An arginine in a loop of ApaG, a protein from Bdellovibrionota, was the most distinctive residue of the target site: three acidic side chains of the starting nanobody formed salt bridges with it. The structures and outcomes described here were all predicted by computation, and none was tested in the laboratory. Residues are numbered sequentially along each chain, not by an antibody scheme.

Target sequence: MNNLDFTYTEISSQVRVEVLPTFQIDRSDEENDYYFFSYEVSITNLGEYQCQLLNRYWTIKDGTGQVHNVRGKGVVGQQPKMAPGEEFSYTSSCPLETPTGNMRGKFEMVDHKGDKFWVTVPVFFLRRPETFH

Starting binder: QVQLVESGGGLVQPGGSLRLSCAASGIDFSINDMGWYRQAPGKQRELVARSGRDGRTYYADSVKGRFTISRDNDKSTVYLQMNSLKPEDTAVYYCNIDVEDGDQYITYESWGQGTQVTVSS

The predicted pose of the binder on its target:
């Protein structure tokens, strides 16, 4: 068992975002430079009113420095609504061609009045654990 | 929304064979990986076999040489041929797929409802 997993947290616009990335050795093919990372995202509405996630924006940087920008509607096919105090969690994955990289981004949210606002996703690192020496 | 339909489970005697299949529908995106997990009562779910887009396969040690995974990308279907079945293969078998979420660098999993495989005399 590996206890090197690390949770990244940021609060912005009264929404807490927590990210826990994990290297999935069973889904990787290191001989062919295929490194499969999963990440669990937990989004908690700390505000006084309902909000809804509309769109996500990611910046992905691999170990060579190559940058990929991704935008899309919702997360995992959903646009969750969160009442005050409610948490929504999901797991997504990011296959890379390098054993390290990072992601950062933001969610476009809408409040109970229909006004849009941004929620920051903390920079989190995707890293294959080194073997013990 | 992605839907997974598993079939091919059932009751079989030791030494017998079954072929599981899992058809995915409602997919607007490419499928990255497809595979099978199983869970016996009181045990943790375990990976049985997985087939990647690149043709790479993985098998748990307990099934190597007896089980064969294959996929038909045109039909978005994955198969598990199970030969030389043993009582310890008794479990609910779950189909799992990993689909691109609008971009090849973002994927997510979807799970089937499971199909029962029972190996007993």
């Amino acid at each position: 068992m590996n206890n090197l997993d690390f949770t990244y947290t940021e609060i912005s616009s009264q929404v807490r975002v927590e990210v826990l990335p994990t290297f999935q050795i069973d889904r990787s093919d290191e001989e062919n430079d295929y490194y499969f990372f999963s990440y669990e995202v937990s989004i908690t509405n700390l505000g006084e009113y309902q909000c809804q996630l509309l769109n996500r924006y990611w910046t992905i940087k691999d170990g060579t420095g190559q940058v990929h920008n991704v935008r899309g509607k919702g997360v995992v096919g959903q646009q969750p609504k969160m009442a005050p105090g409610e948490e929504f969690s999901y797991t997504s994955s990011c296959p890379l061609e390098t054993p390290t990289g990072n992601m950062r981004g933001k969610f476009e949210m809408v409040d109970h009045k229909g006004d849009k606002f941004w929620v920051t996703v903390p920079v989190f690192f995707l890293r294959r654990p080194e073997t013990f020496h | 929304q992605v839907q997974l339909v598993e079939s091919g489970g059932g009751l079989v005697q030791p030494g017998g064979s079954l072929r599981l299949s899992c058809a995915a529908s409602g997919i607007d995106f490419s499928i990255n990986d497809m595979g099978w997990y199983r869970q016996a009562p009181g045990k943790q779910r375990e990976l049985v076999a997985r087939s990647g887009r690149d043709g790479r396969t993985y098998y748990a040690d307990s099934v190597k040489g007896r089980f064969t995974i294959s996929r038909d990308n045109d039909k978005s279907t994955v198969y598990l041929q199970m030969n030389s079945l043993k009582p310890e293969d008794t479990a609910v078998y779950y189909c799992n797929i990993d689909v691109e979420d609008g971009d090849q660098y973002i994927t997510y999993e979807s799970w089937g409802q499971g199909t029962q495989v029972t190996v007993s005399s």

That arginine, target Arg27, paired with the binder's Asp33 in CDR1 and Asp98 and Glu109 in CDR3. Binder residues 101 to 108 ran across the target's strands, with Ile106 resting on target Trp58, Ile60 and Val70, while CDR2 faced the loop carrying Arg27. This design served as the current lead until a variant outranked it.

The first variant swapped binder Asn32 to Ala and Asp103 to Glu. Asn32 had hydrogen-bonded to target Tyr34, and Asp103 had lain against target Val70. The pair was notable for greatly impairing predicted binding. No reliable pose emerged, and the lost hydrogen bond could not be separated from the lengthened acid as a cause.

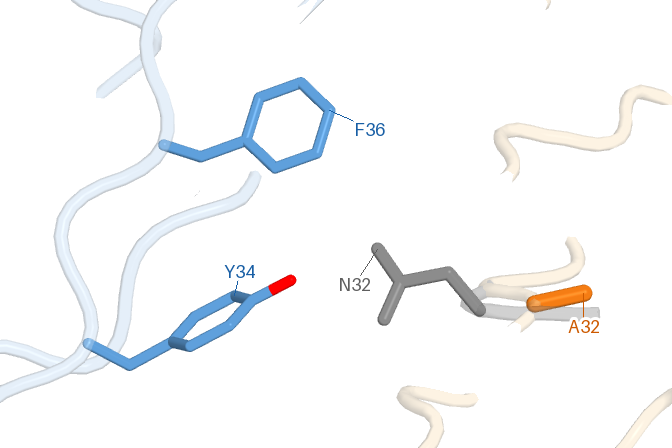
Asn32 to Ala, overlaid on the lead's pose, with the old side chain gray, the new one orange and target Tyr34 and Phe36 blue. Each close-up shows one of several predicted models, with close polar atoms joined by dashes; the discussion ignores those that don't recur across predictions.

Binder Thr107, whose backbone hydrogen-bonded to that of target Ser93, was swapped to Leu. Put simply, the binder was predicted to stick far less tightly, and it could not be placed with confidence. Leucine has the same backbone groups, so the loss may have reflected threonine's β-branched shape, which favors the extended conformation used in strand pairing.

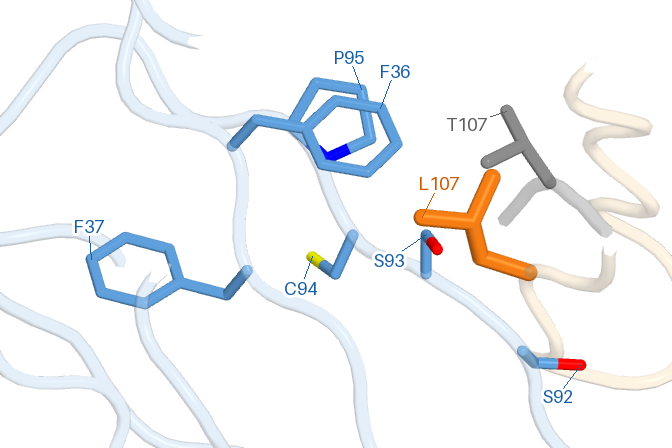
Thr107 to Leu, overlaid on the lead's pose near target Ser92, Ser93 and Pro95.

Another variant changed binder Tyr108, which leaned on target Val76, to Lys. The computed verdict was strongly detrimental. The binding geometry became uncertain, plausibly because a flexible, charged chain covers a valine less well than an aromatic ring does.

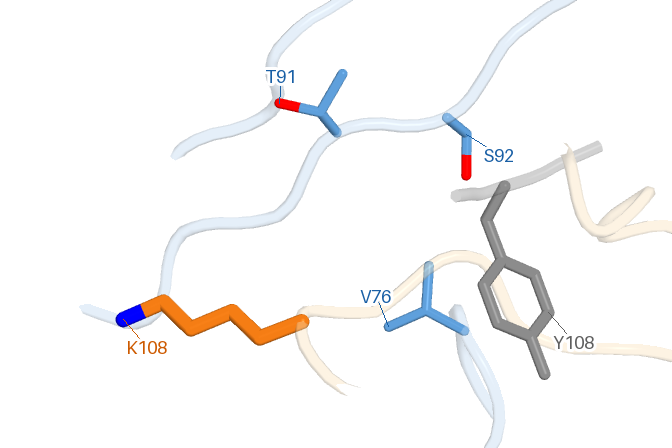
Tyr108 to Lys, overlaid on the lead's pose near target Val76, Thr91 and Ser92.

Binder Tyr105 to Asp was then combined with Thr107 to Lys. The tyrosine had both touched and hydrogen-bonded to target His68, while the threonine had paired with target Ser93. In the model, the swaps appeared to compromise binding severely, leaving no dependable pose. Two new charges may have been poorly tolerated against the target's strands, though neither was tested alone.

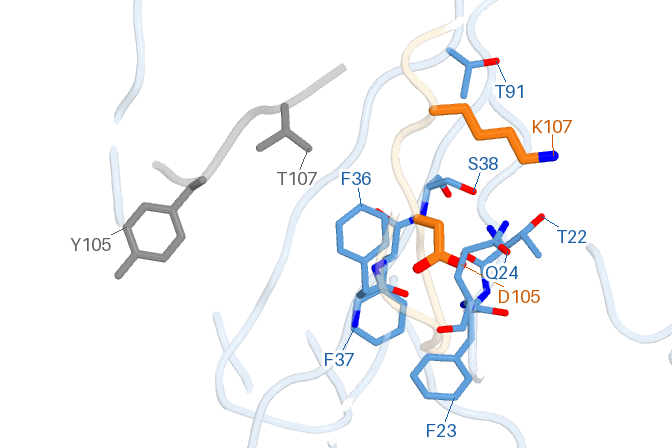
Tyr105 to Asp and Thr107 to Lys, overlaid on the lead's pose, with target Phe23, Phe36 and Phe37.

Binder Asp103 to Arg and Tyr105 to Asn altered the residues lying against target Val70 and His68, respectively. This combination merited attention because it sharply weakened predicted binding. No trustworthy complex was obtained, and the charge reversal, the missing ring or both could have been responsible.

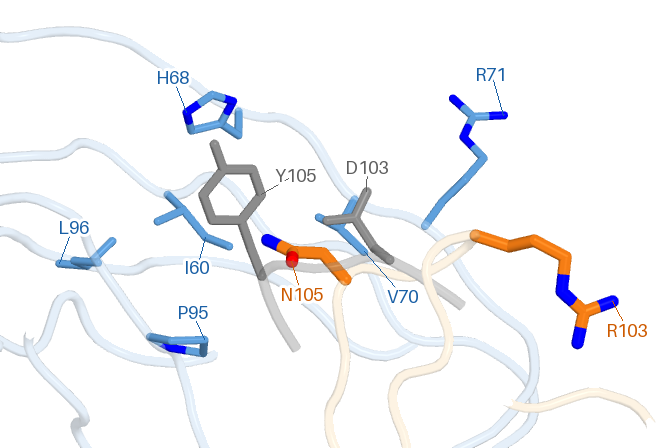
Asp103 to Arg and Tyr105 to Asn, overlaid on the lead's pose near target His68, Val70 and Arg71.

Binder Asn32, the hydrogen-bond partner of target Tyr34, was next swapped to Phe. In short, this binder was expected to hold far less tightly, and its position was unresolved. Like alanine before it, phenylalanine lacks a polar side chain, so the missing hydrogen bond was a possible cause, as was the added bulk.

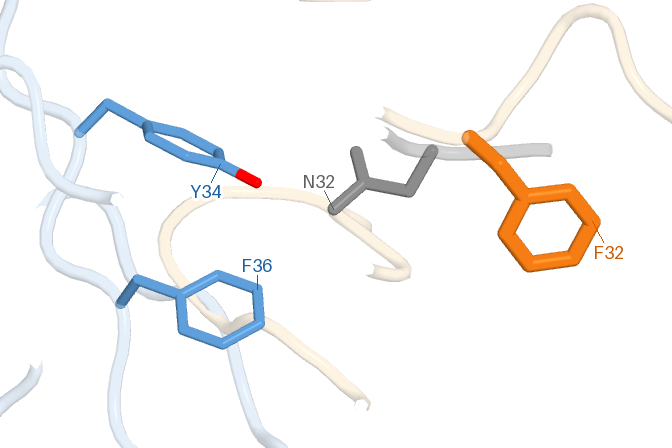
Asn32 to Phe, overlaid on the lead's pose near target Tyr34 and Phe36.

Binder Arg50 to Gln came together with Asp103 to Phe. Arg50 had pressed against target Arg27 despite their shared positive charge, and Asp103 had touched target Val70. The predicted effect was heavily detrimental, with no convincing arrangement of the two proteins. Any relief of charge repulsion was apparently outweighed by the cost of one or both swaps.

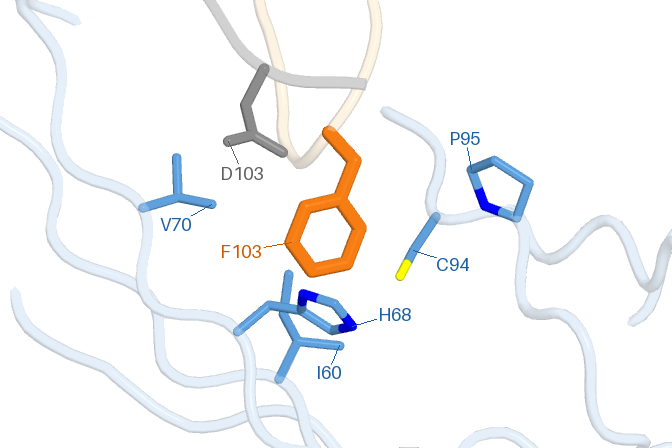
Asp103 to Phe, with target Ile60, His68 and Val70.

Binder Ile106 to Leu and Tyr108 to Val changed two hydrophobic contacts, the former with target Trp58, Ile60 and Val70 and the latter with target Val76. According to the calculation, binding appeared to suffer greatly. Although both replacements were nonpolar, no credible pose remained, suggesting that shape or size mattered in at least one of these positions.

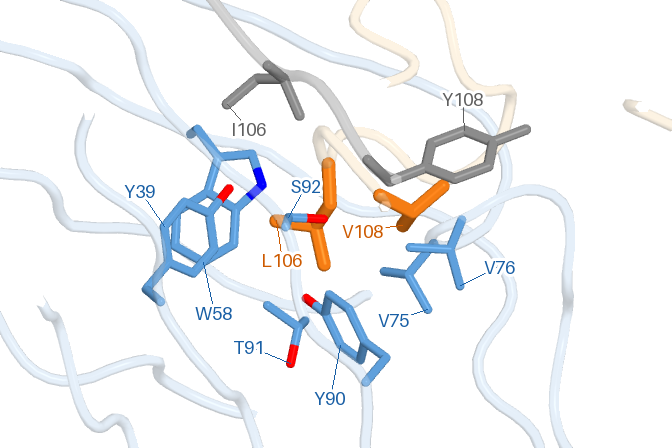
Ile106 to Leu and Tyr108 to Val, overlaid on the lead's pose near target Tyr39, Trp58 and Val76.

A further variant joined binder Asp103 to Gln, beside target Val70, with Thr107 to Leu, opposite target Ser93. It was of interest because predicted binding again fell steeply. The complex was poorly defined, but since the leucine alone had done the same, little could be inferred about the glutamine.

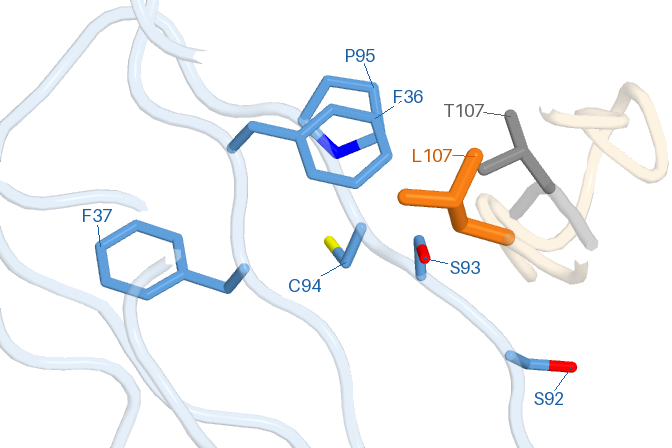
Thr107 to Leu in the double variant, overlaid on the lead's pose near target Phe36, Ser93 and Pro95.

Binder Asp103 to Leu, made alone, replaced the acid next to target Val70 with a nonpolar side chain of similar size. Simply stated, the modelled grip became far weaker, and no reliable pose was found. Leucine would ordinarily suit a valine neighbor, so that contact did not explain the result. Aspartate's charge or its influence on the CDR3 conformation may have mattered more.

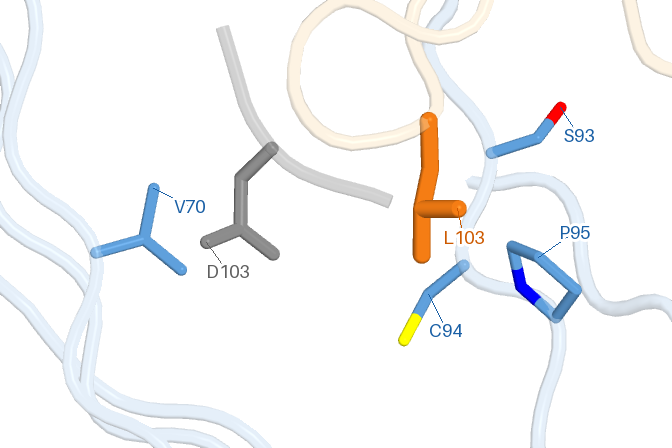
Asp103 to Leu, overlaid on the lead's pose near target Val70 and Pro95.

Binder Thr107 to Ser removed one methyl group from the residue paired with target Ser93. The computed verdict was detrimental, though less so than for leucine. The backbone pairing survived and binder Tyr105 gained contact with target Val70, but binder Asp103 lost its own contact there. Hydrogen bonds from binder Asn32 to target Tyr34 and from binder Asp101 to the target Val76 backbone also disappeared. These scattered changes suggested that threonine's branch helped to hold CDR3 in position.

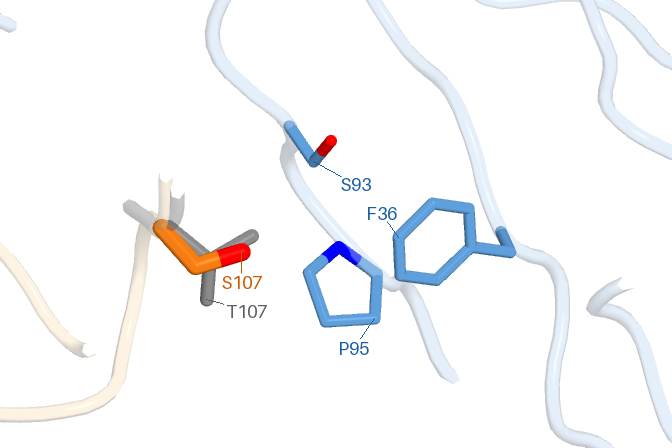
Thr107 to Ser, with target Phe36, Ser93 and Pro95.

Binder Arg56 to Ser was paired with Tyr105 to Phe. This CDR2 arginine had only grazed target Arg27 and Asp29, whereas the tyrosine had hydrogen-bonded to target His68. In the prediction, binding appeared badly compromised, and the binder had no well-defined placement. Loss of the tyrosine hydroxyl was a plausible cause, but the serine could not be excluded.

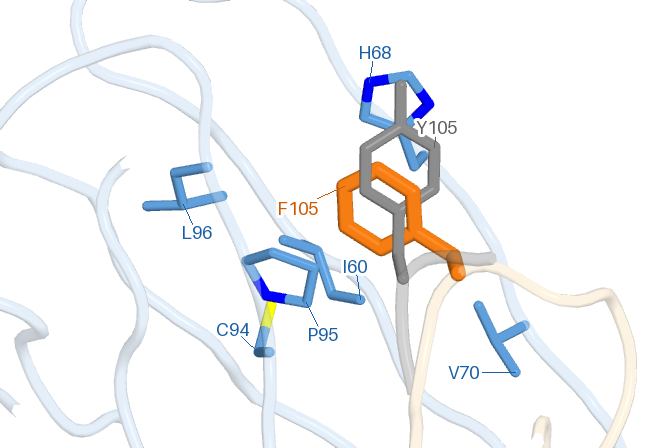
Tyr105 to Phe, with target Ile60, His68 and Val70.

Binder Gly52 to Leu and Arg56 to Lys both fell within CDR2. The glycine had made no consistent target contact, and the arginine had merely brushed target Arg27 and Asp29. The pair was worth a look because it improved predicted binding, and it became the current lead. Leu52 settled against target Arg27, Ser28 and Tyr34, and Lys56 against target Asp29. Target Tyr34 lost its hydrogen bond with binder Asn32 but gained one with binder Asp33, and now rested against both Asp33 and binder Arg53. Leucine probably filled empty space, while lysine kept a positive charge beside an acid, although their contributions were not separated.

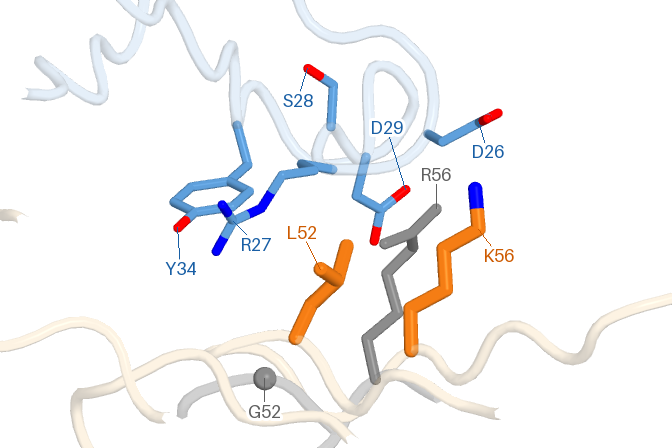
Gly52 to Leu and Arg56 to Lys, with target Arg27, Ser28, Asp29 and Tyr34.

On that background, binder Asp54 was swapped to Thr. The aspartate had sat against target Asp29, bringing two negative charges together. Put simply, the swap was predicted to make the binder stick more tightly, and it joined Leu52 and Lys56 in the current lead. Thr54 hydrogen-bonded to target Asp29 and also nestled against the target's Asn32 and Tyr34, while binder Tyr58 gained a hydrogen bond to the backbone of target Ile25. The likely reason was that a neutral hydroxyl could partner the carboxylate that aspartate had repelled.

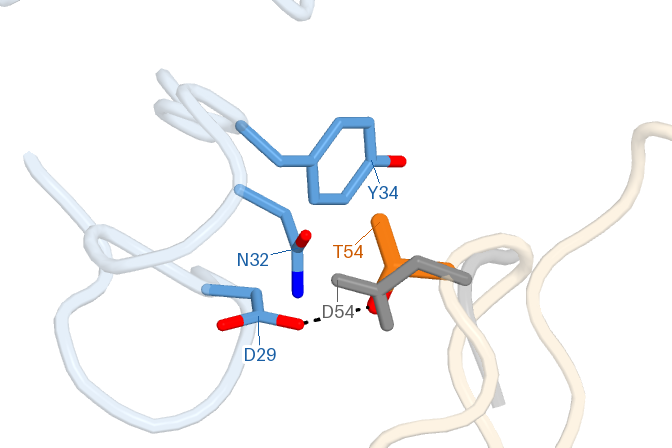
Asp54 to Thr, with target Asp29, Asn32 and Tyr34.

Binder Gly102, in only glancing contact with the target's Arg56, was then swapped to Asp. The modelled verdict was detrimental, and the swap was not kept. Asp102 approached target Arg56, Arg71 and Lys73 without forming a salt bridge. Binder Ile106 exchanged target Trp58 for Tyr39 and Cys94, binder Tyr105 reached target Val70, and binder Thr107 lost a backbone hydrogen bond that the current lead made to target Ser92. Glycine may have allowed a turn that seated the following residues more favorably.

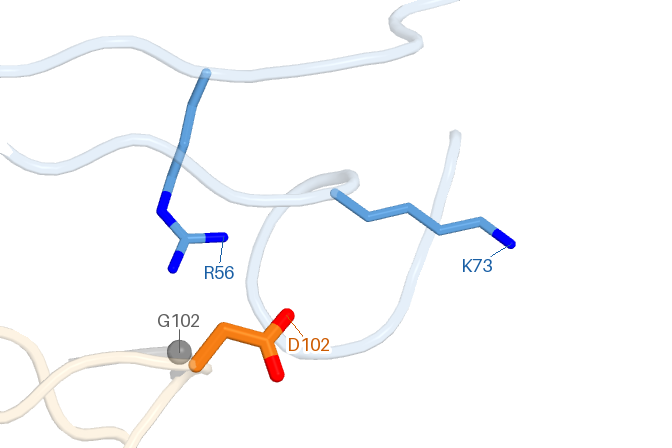
Gly102 to Asp, with target Arg56 and Lys73.

Binder Thr107 to Leu was also combined with Tyr108 to Glu. In the current lead, the threonine's backbone bonded to target Ser92 and Ser93, and the tyrosine covered target Val76. By the model's account, binding appeared greatly compromised. Those contacts nevertheless persisted, and Leu107 added one with target Pro95, but binder Leu52 left target Tyr34 and binder Asp101 lost its hydrogen bond to the target Val76 backbone. The lost β-branch and a charge beside valine could each have contributed.

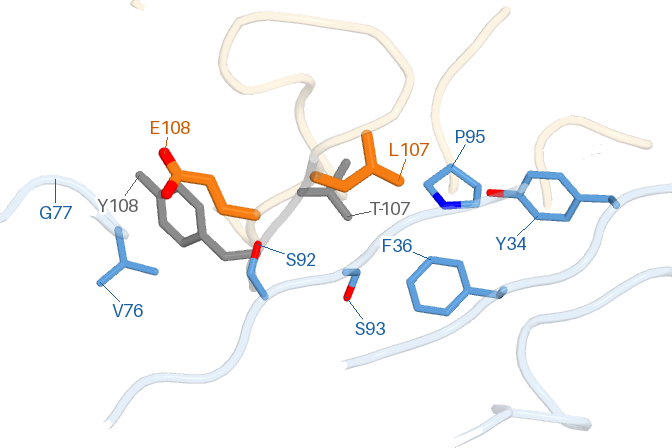
Thr107 to Leu and Tyr108 to Glu, with target Val76, Ser92, Ser93 and Pro95.

The best design overall carried Gly52 to Leu, Asp54 to Thr and Arg56 to Lys, all in CDR2, and was predicted to bind far better than the starting nanobody.

Final binder: QVQLVESGGGLVQPGGSLRLSCAASGIDFSINDMGWYRQAPGKQRELVARSLRTGKTYYADSVKGRFTISRDNDKSTVYLQMNSLKPEDTAVYYCNIDVEDGDQYITYESWGQGTQVTVSS

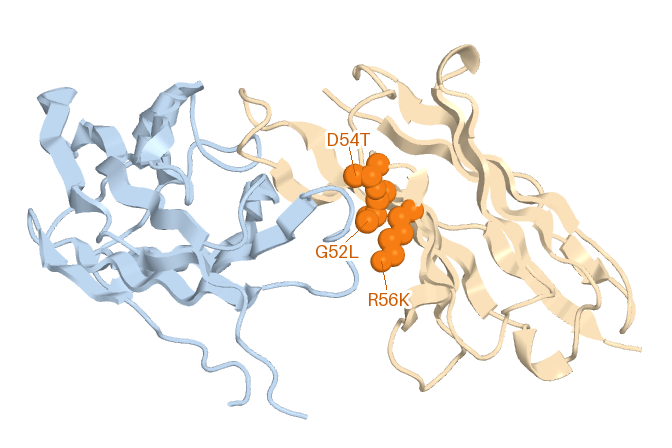
The final complex, with the target pale blue, the binder pale orange and the side chains changed from the start as orange spheres.

Taken together, the predictions favored a binder that kept its CDR3 and fitted CDR2 closely to the target surface from Ile25 to Tyr34. In the best design, binder Asp98 and Glu109 supplied acids for target Arg27, and binder Asp101 did the same for target Arg56. Binder Asp33 and Arg53 hydrogen-bonded to target Tyr34, and binder Tyr58 to the target loop's backbone. The preferred CDR2 combined a nonpolar leucine at 52 with lysine at 56, and offered target Asp29 a small, neutral hydrogen-bond partner at 54 in place of an acid.

Along CDR3, the predictions favored flexible Gly102, acidic Asp103, Tyr105 against target His68, Ile106 in the hydrophobic patch, β-branched Thr107 opposite target Ser93 and aromatic Tyr108 over target Val76, although positions 105 and 106 were changed only alongside others. The single swaps argued against phenylalanine at binder position 32, aspartate at 102, leucine at 103, leucine or serine at 107, and lysine at 108. Even the removal of one methyl group from this loop carried a predicted cost.